Designing a minibinder for a SpoIIAA-like protein

The target was a SpoIIAA-like protein from Oceanibaculum, possibly a single domain of a longer chain.

Target sequence: MTGRDDDASDRAQARQANDNRSSEIIVSGSADNRVTLSVTGDLLFITVENEAGLSDVRACLQEALSRGMVRTNMLTLVDATRFHGIVEWEVLYDIVKLAPWGSAPPPESRVAYVARDGFFFQLVKIAASIFPRANHRLFTDRLEALDWLREAQLSA

The binder was a 67-residue miniprotein that faced it with two helices.

Starting binder: MSEEEEKEFLKREKKNLERFLKRVERIIEELIENGSSDEDKAALIMHLNLRKEILKYLKIIDERLRQ

The predicted pose of the binder on its target:
Amino acid sequence: MTGRDDDASDRAQARQANDNRSSEIIVSGSADNRVTLSVTGDLLFITVENEAGLSDVRACLQEALSRGMVRTNMLTLVDATRFHGIVEWEVLYDIVKLAPWGSAPPPESRVAYVARDGFFFQLVKIAASIFPRANHRLFTDRLEALDWLREAQLSA
Amino acid sequence: MSEEEEKEFLKREKKNLERFLKRVERIIEELIENGSSDEDKAALIMHLNLRKEILKYLKIIDERLRQ
Repeated sequence: MTGRDDDASDRAQARQANDNRSSEIIVSGSADNRVTLSVTGDLLFITVENEAGLSDVRACLQEALSRGMVRTNMLTLVDATRFHGIVEWEVLYDIVKLAPWGSAPPPESRVAYVARDGFFFQLVKIAASIFPRANHRLFTDRLEALDWLREAQLSA
Repeated sequence: MSEEEEKEFLKREKKNLERFLKRVERIIEELIENGSSDEDKAALIMHLNLRKEILKYLKIIDERLRQ
């Protein structure tokens, strides 16, 4: 009989595309004091807002690991430009077990920190002592931080 | 950020960092007293370096609080 399946192929193709979730975002904390974790372009992004703490970073990392979002040697940008809470140093110390940063031998991971000013330099030095197999660097300009991370991508 | 807000942040950070320093120092004492493996010796070196960096930060905080 006269078939009217002239549009069936278009519908099937559209339905298959909806299973492909490319952007994944994990949030922990409150609306005002939160950590956001995402992976875009094979880079790991962590944003820490206001008084959110490393307990929320730990929660986001645990979830990301359970979803298979995070790999070893992952290039990372930590955006702390809006952070003004307390650094939970003991939680940072425990995060070592979860961190995908740095492996021996090369290649080494890079972790870029973006902050308001250079006062945070010593915080980065303490983090580097805890995560010695990654290169840690402080920036006050997000674009410079991204350029530094892209450098490692291109050189690999 | 006001000068008063910065000083309050620094005072809070100092207290938090002093608590962490005490934990690091306890770990060092345990490694000196009870550590024997190569892994224990490597951990001792790492914690001694961590202690050094914490003390540098505390000194920086104290200097800014005096200003």

The site spanned a target loop containing H84, I86 and V87, a helix bearing W89, E90 and Y93, and another helix running from F119 to I130. The binder's first helix lay mainly along the loop and W89, and its second mainly along the F119 helix.

Each step made one or more swaps in the best binder so far, the incumbent, and was compared with it. All structures and changes in binding described here were computed, and none was checked by experiment.

1. H47->Y + E53->R + K56->M, all in the binder's second helix, gave a large predicted loss. H47 had hydrogen-bonded to the target's Y93 and E53 to its Q122, while K56 only grazed Q122. The variant could not be placed reliably, so its contacts were unknown. Disrupted hydrogen bonds were a plausible cause, but no single swap could be blamed. The starting design stayed.

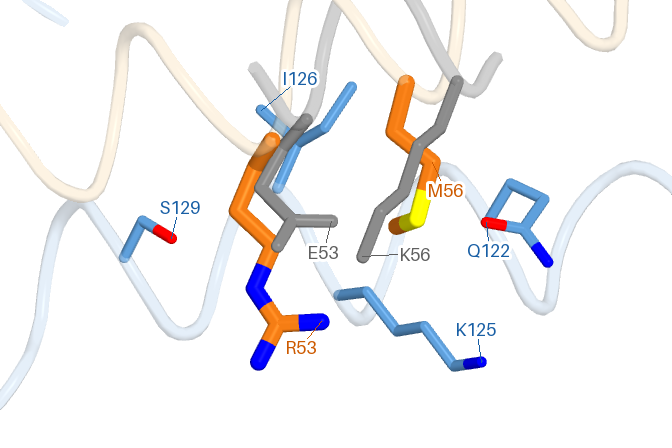
E53->R + K56->M near the target's Q122, K125, I126 and S129, with old side chains in gray, new ones in orange and target residues in blue. Only one of the repeated predictions is pictured each time, with dashes for its possible hydrogen bonds; the text follows the consensus of the predictions, so the two can differ.

2. F20->M, in the first helix, was predicted to bind more weakly and was dropped. The phenylalanine had rested against the target's W89, E90 and Y93. No dependable pose emerged for the methionine version, although a flexible chain might well fit those aromatic neighbours less snugly than a flat ring.

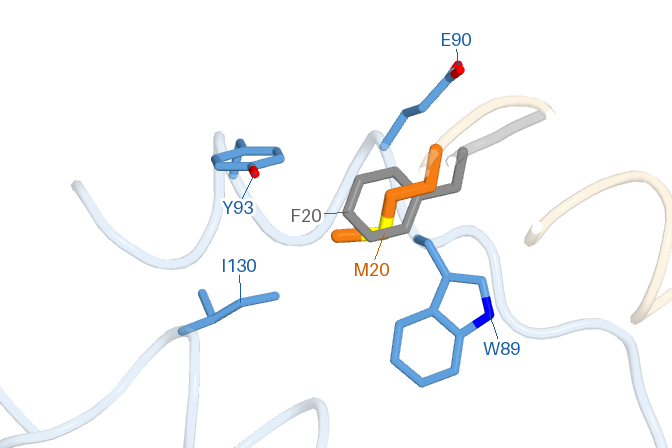
F20->M beside the target's W89, E90, Y93 and I130.

3. E13->M + R23->I produced a predicted gain and became the incumbent. In the first helix, E13 had touched the target's V87 and hydrogen-bonded to W89. M13 reached F119 instead, and the binder's N16 picked up a hydrogen bond to W89. I23 still touched the target's E90, without the arginine's salt bridge. Replacing a charge with a greasy side chain near F119 may have outweighed that loss, though the swaps were not tested separately.

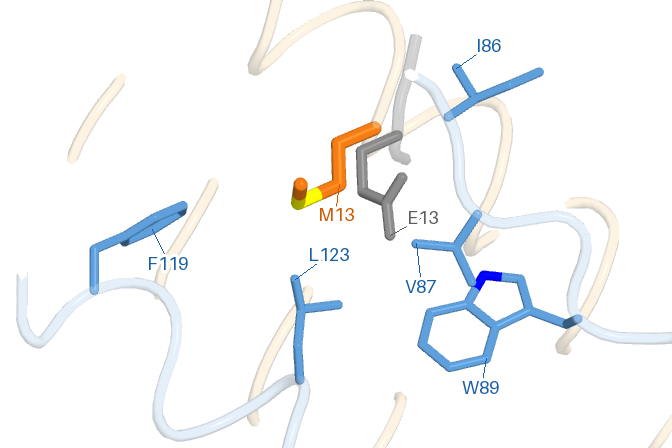
E13->M among the target's I86, V87, W89, F119 and L123.

4. F9->Y was predicted to bind more tightly and was carried forward. Near the start of the first helix, F9 had sat against the target's H84 and F120. Y9 lay along H84, G85 and I86 and hydrogen-bonded to the G85 backbone, while the binder's R12 regained a contact with I86. Tyrosine keeps the ring and adds a hydroxyl, which probably suited a loop with backbone groups available for pairing.

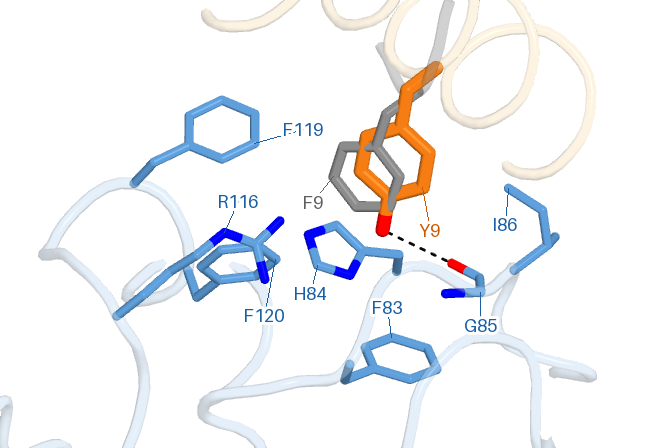
F9->Y at the target's H84, G85 and I86, with F119 and F120 also shown.

5. F20->Y + Y57->M brought a large predicted gain, and both swaps were kept. Their own partners did not change: Y20 met the target's W89 and Y93, and M57, in the second helix, met F119, Q122, L123 and I126. Elsewhere, the binder's M46 settled against I130 and P132, while its L50 left I130. A slimmer, more pliable side chain at 57 may have let the helix seat better, but the contacts did not say which swap mattered.

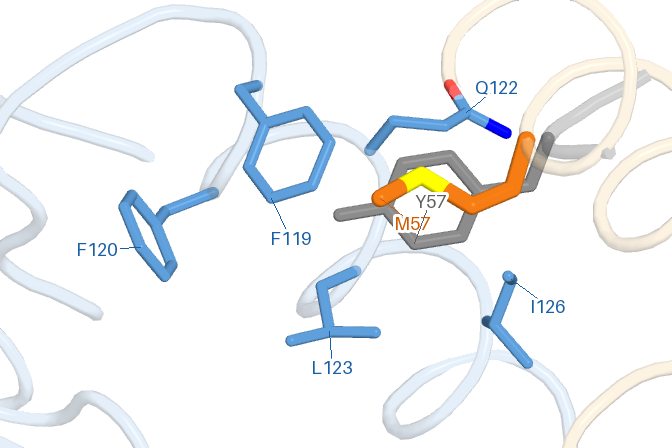
Y57->M against the target's F119, Q122, L123 and I126.

6. E53->N led to a predicted loss, leaving the incumbent in place. From the second helix, E53 had made hydrogen bonds with the target's Q122, including one involving backbone, and had leaned on I126. N53 merely brushed I126, and the binder's I60 also lost touch with Q122. Asparagine can form hydrogen bonds, but it is shorter and uncharged, and apparently could not stand in for glutamate here.

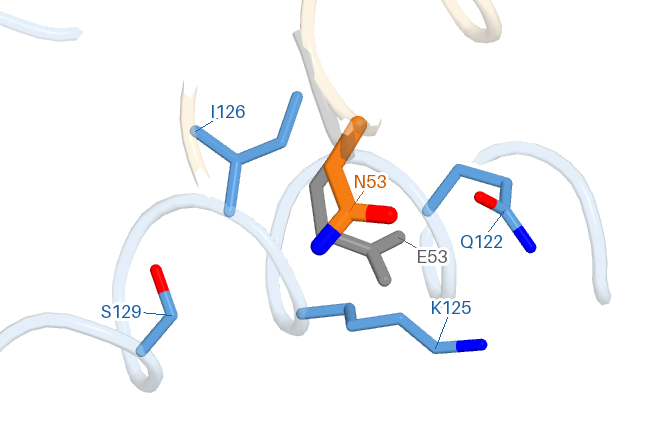
E53->N near the target's Q122, K125, I126 and S129.

7. Y20->I was predicted to bind much more weakly and was discarded. The tyrosine had spanned the target's W89 and Y93, whereas isoleucine reached only W89. The binder's I23 also came away from E90, and its M46 from I130 and P132, although L50 returned to I130. Together with the methionine result, this suggested that position 20 needed the breadth of a ring as well as hydrophobicity.

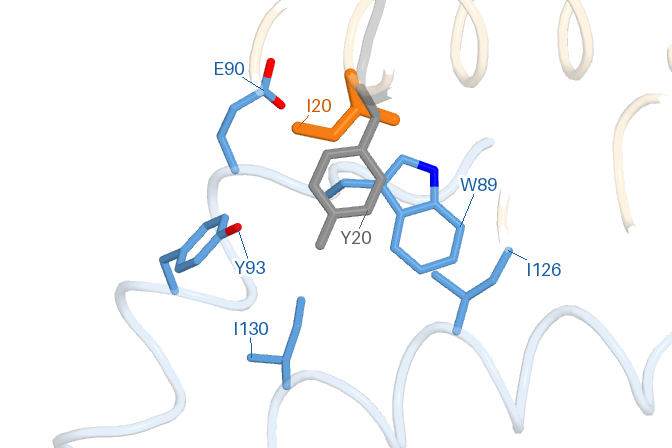
Y20->I beside the target's W89, E90, Y93, I126 and I130.

8. For M46->K + R64->V, the outcome was a large predicted loss, and neither was retained. These positions lay toward opposite ends of the second helix, with M46 against the target's I130 and P132 and R64 against F119. The variant's placement was too uncertain to read. A charge beside a nonpolar patch could have hurt, as could a valine too short to reach F119.

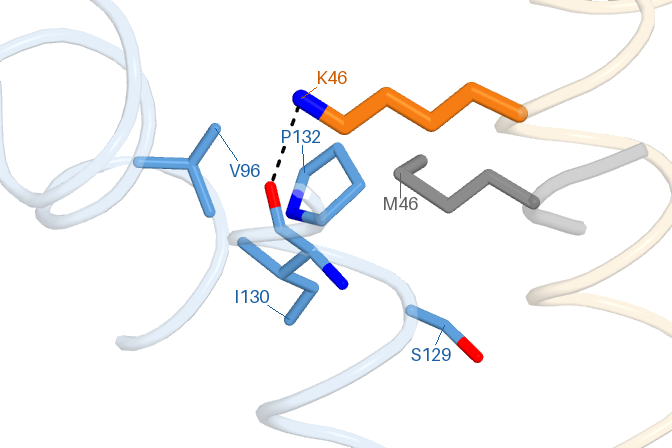
M46->K near the target's V96, S129, I130 and P132.

9. A42->E + L50->A + K56->I yielded a predicted gain and made a new incumbent. All were in the second helix. A42 had lacked a consistent partner, and E42 just reached the target's R133. L50 had pressed against I126 and S129, while A50 only skimmed S129 and I130. I56 kept the lysine's contact with Q122, and the binder's I27 gained one with Y93. Less bulk at 50 or the removal of a positive charge near the target's K125 might have helped, but neither was isolated.

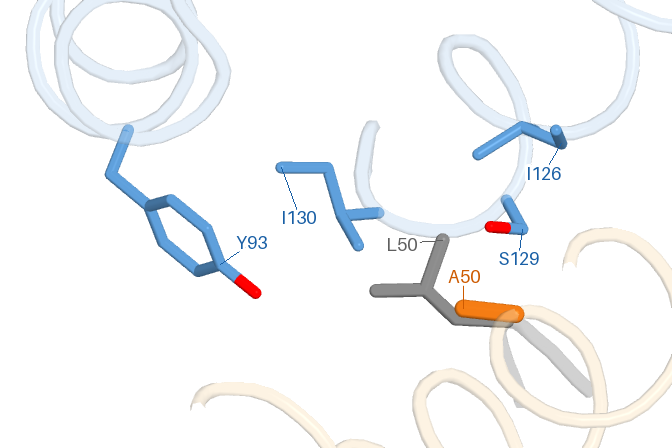
L50->A facing the target's Y93, I126, S129 and I130.

10. M46->H + H47->M was predicted to bind far more weakly, so the incumbent stood. H46 kept the methionine's contact with the target's P132 but lost I130, and M47 only grazed Y93, to which the histidine had hydrogen-bonded. The binder's Y20 also left I126 and its I27 left Y93, though N49 gained a hydrogen bond to S129. The exchange seemed to mismatch both neighbours, with a polar ring facing a greasy patch and a poor hydrogen-bonding group facing a tyrosine.

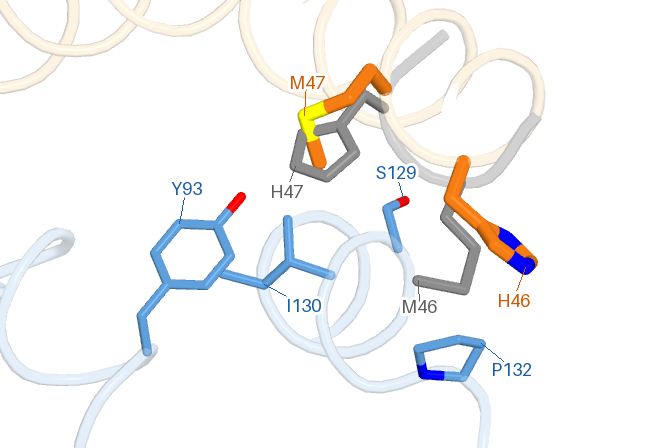
M46->H + H47->M near the target's Y93, S129, I130 and P132.

11. R12->I + E53->Y + R64->I resulted in a large predicted loss and was set aside. In the binder's first helix, R12 had lain against the target's I86. In its second, E53 had hydrogen-bonded to Q122 and touched K125 and I126, and R64 had met F119. With no trustworthy pose for the variant, the cause was unclear. Losing the glutamate was a reasonable suspect given step 6, though both arginines went with it.

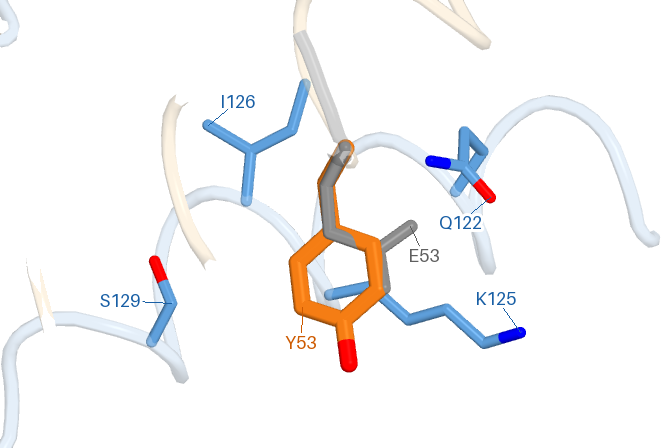
E53->Y, with the variant laid onto the earlier design's pose, near the target's Q122, K125, I126 and S129.

12. With N16->L + M57->Q, the binder was predicted to bind much more weakly, and the swaps were dropped. N16 had touched the target's I86 and hydrogen-bonded to W89 and the V87 backbone. Leucine's side chain cannot make such bonds, and it only brushed V87 and L123. Q57 met Q122 and K125, giving up the methionine's hydrophobic partners F119, L123 and I126. The whole binder shifted, its Y9 leaving H84 and G85 to bond with the backbone of G118 and F119. Either reversal of polarity could have unseated it.

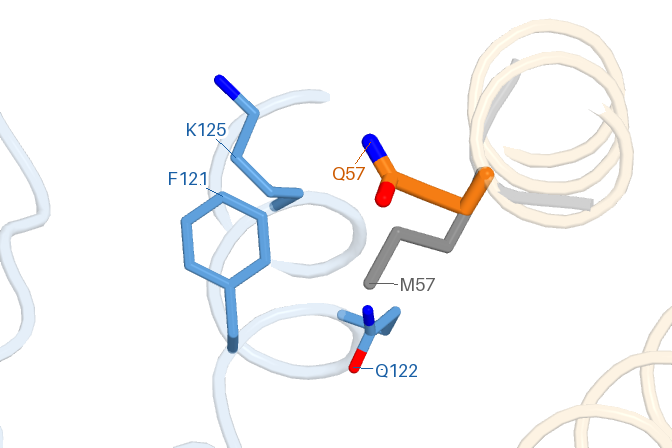
M57->Q, with the old binder laid onto the new pose, near the target's F121, Q122 and K125.

13. A50->N caused a large predicted loss and was not kept. Where alanine had lightly touched the target's S129 and I130, asparagine formed a hydrogen bond to S129, and the binder's R12 gained a salt bridge to the target's E51. However, the binder lost Y9's contact with I86, R19's salt bridge to E90 and the backbone hydrogen bond between E53 and Q122. A polar group in this largely nonpolar spot may have disturbed the wider fit at a cost the new bonds could not repay.

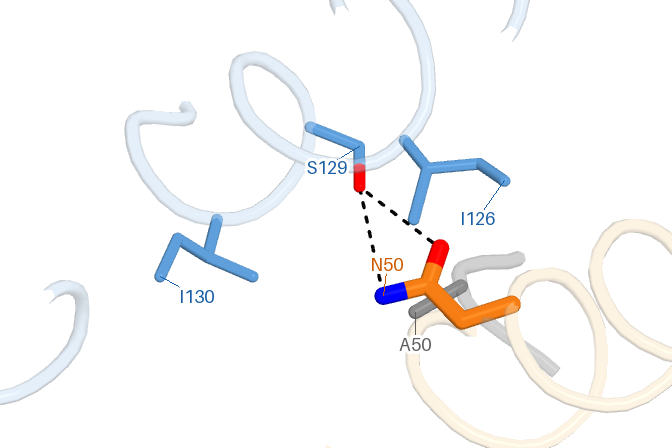
A50->N facing the target's I126, S129 and I130.

14. Y9->N + R12->I was predicted to bind far more weakly, and the incumbent remained. Y9 had lain along the target's H84, G85 and I86 and bonded to the G85 backbone, but the smaller N9 found no lasting partner. I12 touched I86, as the arginine had. The contacts pointed to the missing tyrosine, although a cost from the other swap could not be excluded.

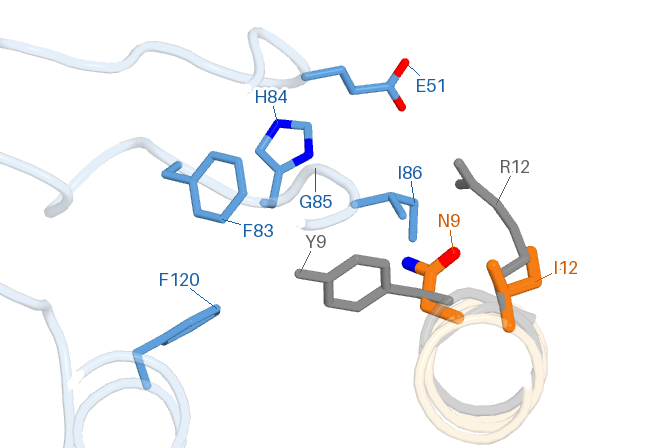
Y9->N + R12->I near the target's E51, H84, G85, I86 and F120.

15. Y20->F + E42->A left predicted binding essentially unchanged, and the incumbent was retained. F20 met the target's W89, Y93 and I126 just as tyrosine had. A42 gave up the glutamate's faint contact with R133, and the binder's R19 lost its salt bridge to E90. Unless opposing effects cancelled, neither the hydroxyl at 20 nor the charge at 42 mattered much, hinting that their companion swaps had driven the gains in steps 5 and 9.

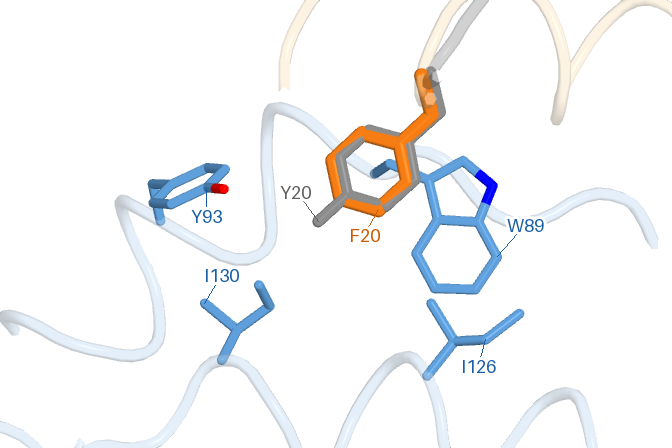
Y20->F against the target's W89, Y93, I126 and I130.

16. Y20->G + I61->R gave a large predicted loss and was discarded. Y20 had rested on the target's W89, Y93 and I126, and I61, late in the second helix, on F119. No reliable arrangement was found for the variant. Glycine removes the ring and tends to destabilize helices, while arginine brought a charge to a hydrophobic contact, so either could have been responsible.

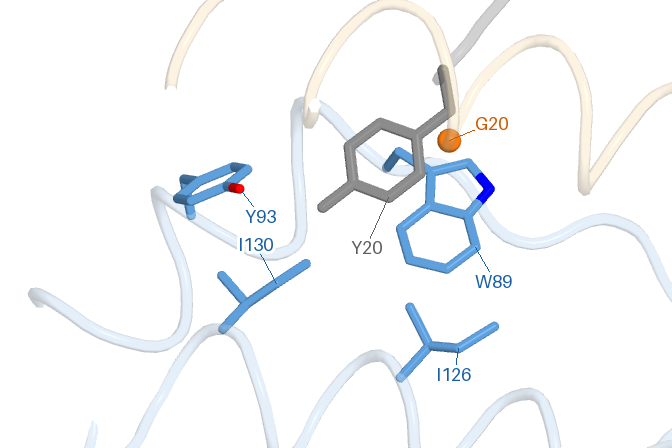
Y20->G beside the target's W89, Y93, I126 and I130.

The best design overall was the one from step 9, carrying F9->Y + E13->M + F20->Y + R23->I + A42->E + L50->A + K56->I + Y57->M. It was predicted to bind much more tightly than the starting design, and its interface was modelled with confidence.

Final binder: MSEEEEKEYLKRMKKNLERYLKIVERIIEELIENGSSDEDKEALIMHLNARKEILIMLKIIDERLRQ

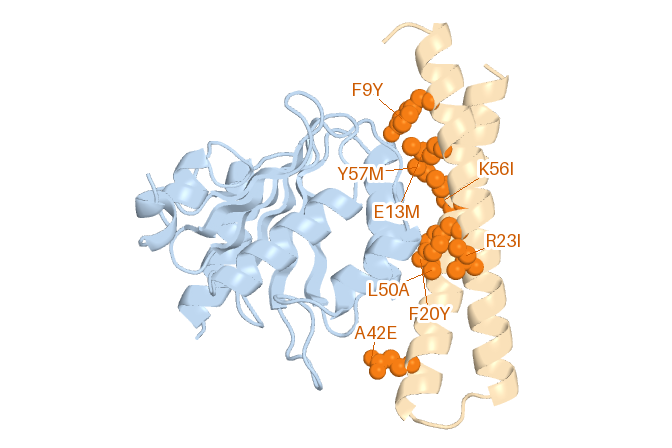
The final complex, with the target in pale blue, the binder in pale orange and side chains that differ from the start as orange spheres.

For this target, the predictions favored a mostly hydrophobic face with well-placed hydrogen bonds. The clearest preferences, each backed by a lone swap, were an aromatic ring at binder position 20 against the target's W89 and Y93, tyrosine at 9 to pair with the G85 backbone, glutamate at 53 to engage Q122, and alanine over asparagine at 50.

Combined swaps gave more tentative support to nonpolar binder side chains at 13, 57 and 61 around the target's F119, with methionine serving at 13 and 57, and to methionine at 46 against I130 and P132. They likewise favored keeping the binder's N16 for its bonds to V87 and W89, and its H47 for the bond to Y93.

The changes to avoid, by these predictions, were removing the ring at 9 or 20, replacing the glutamate at 53, and putting polar or charged groups at 46, 50, 57 or 61, even where one offered a new hydrogen bond.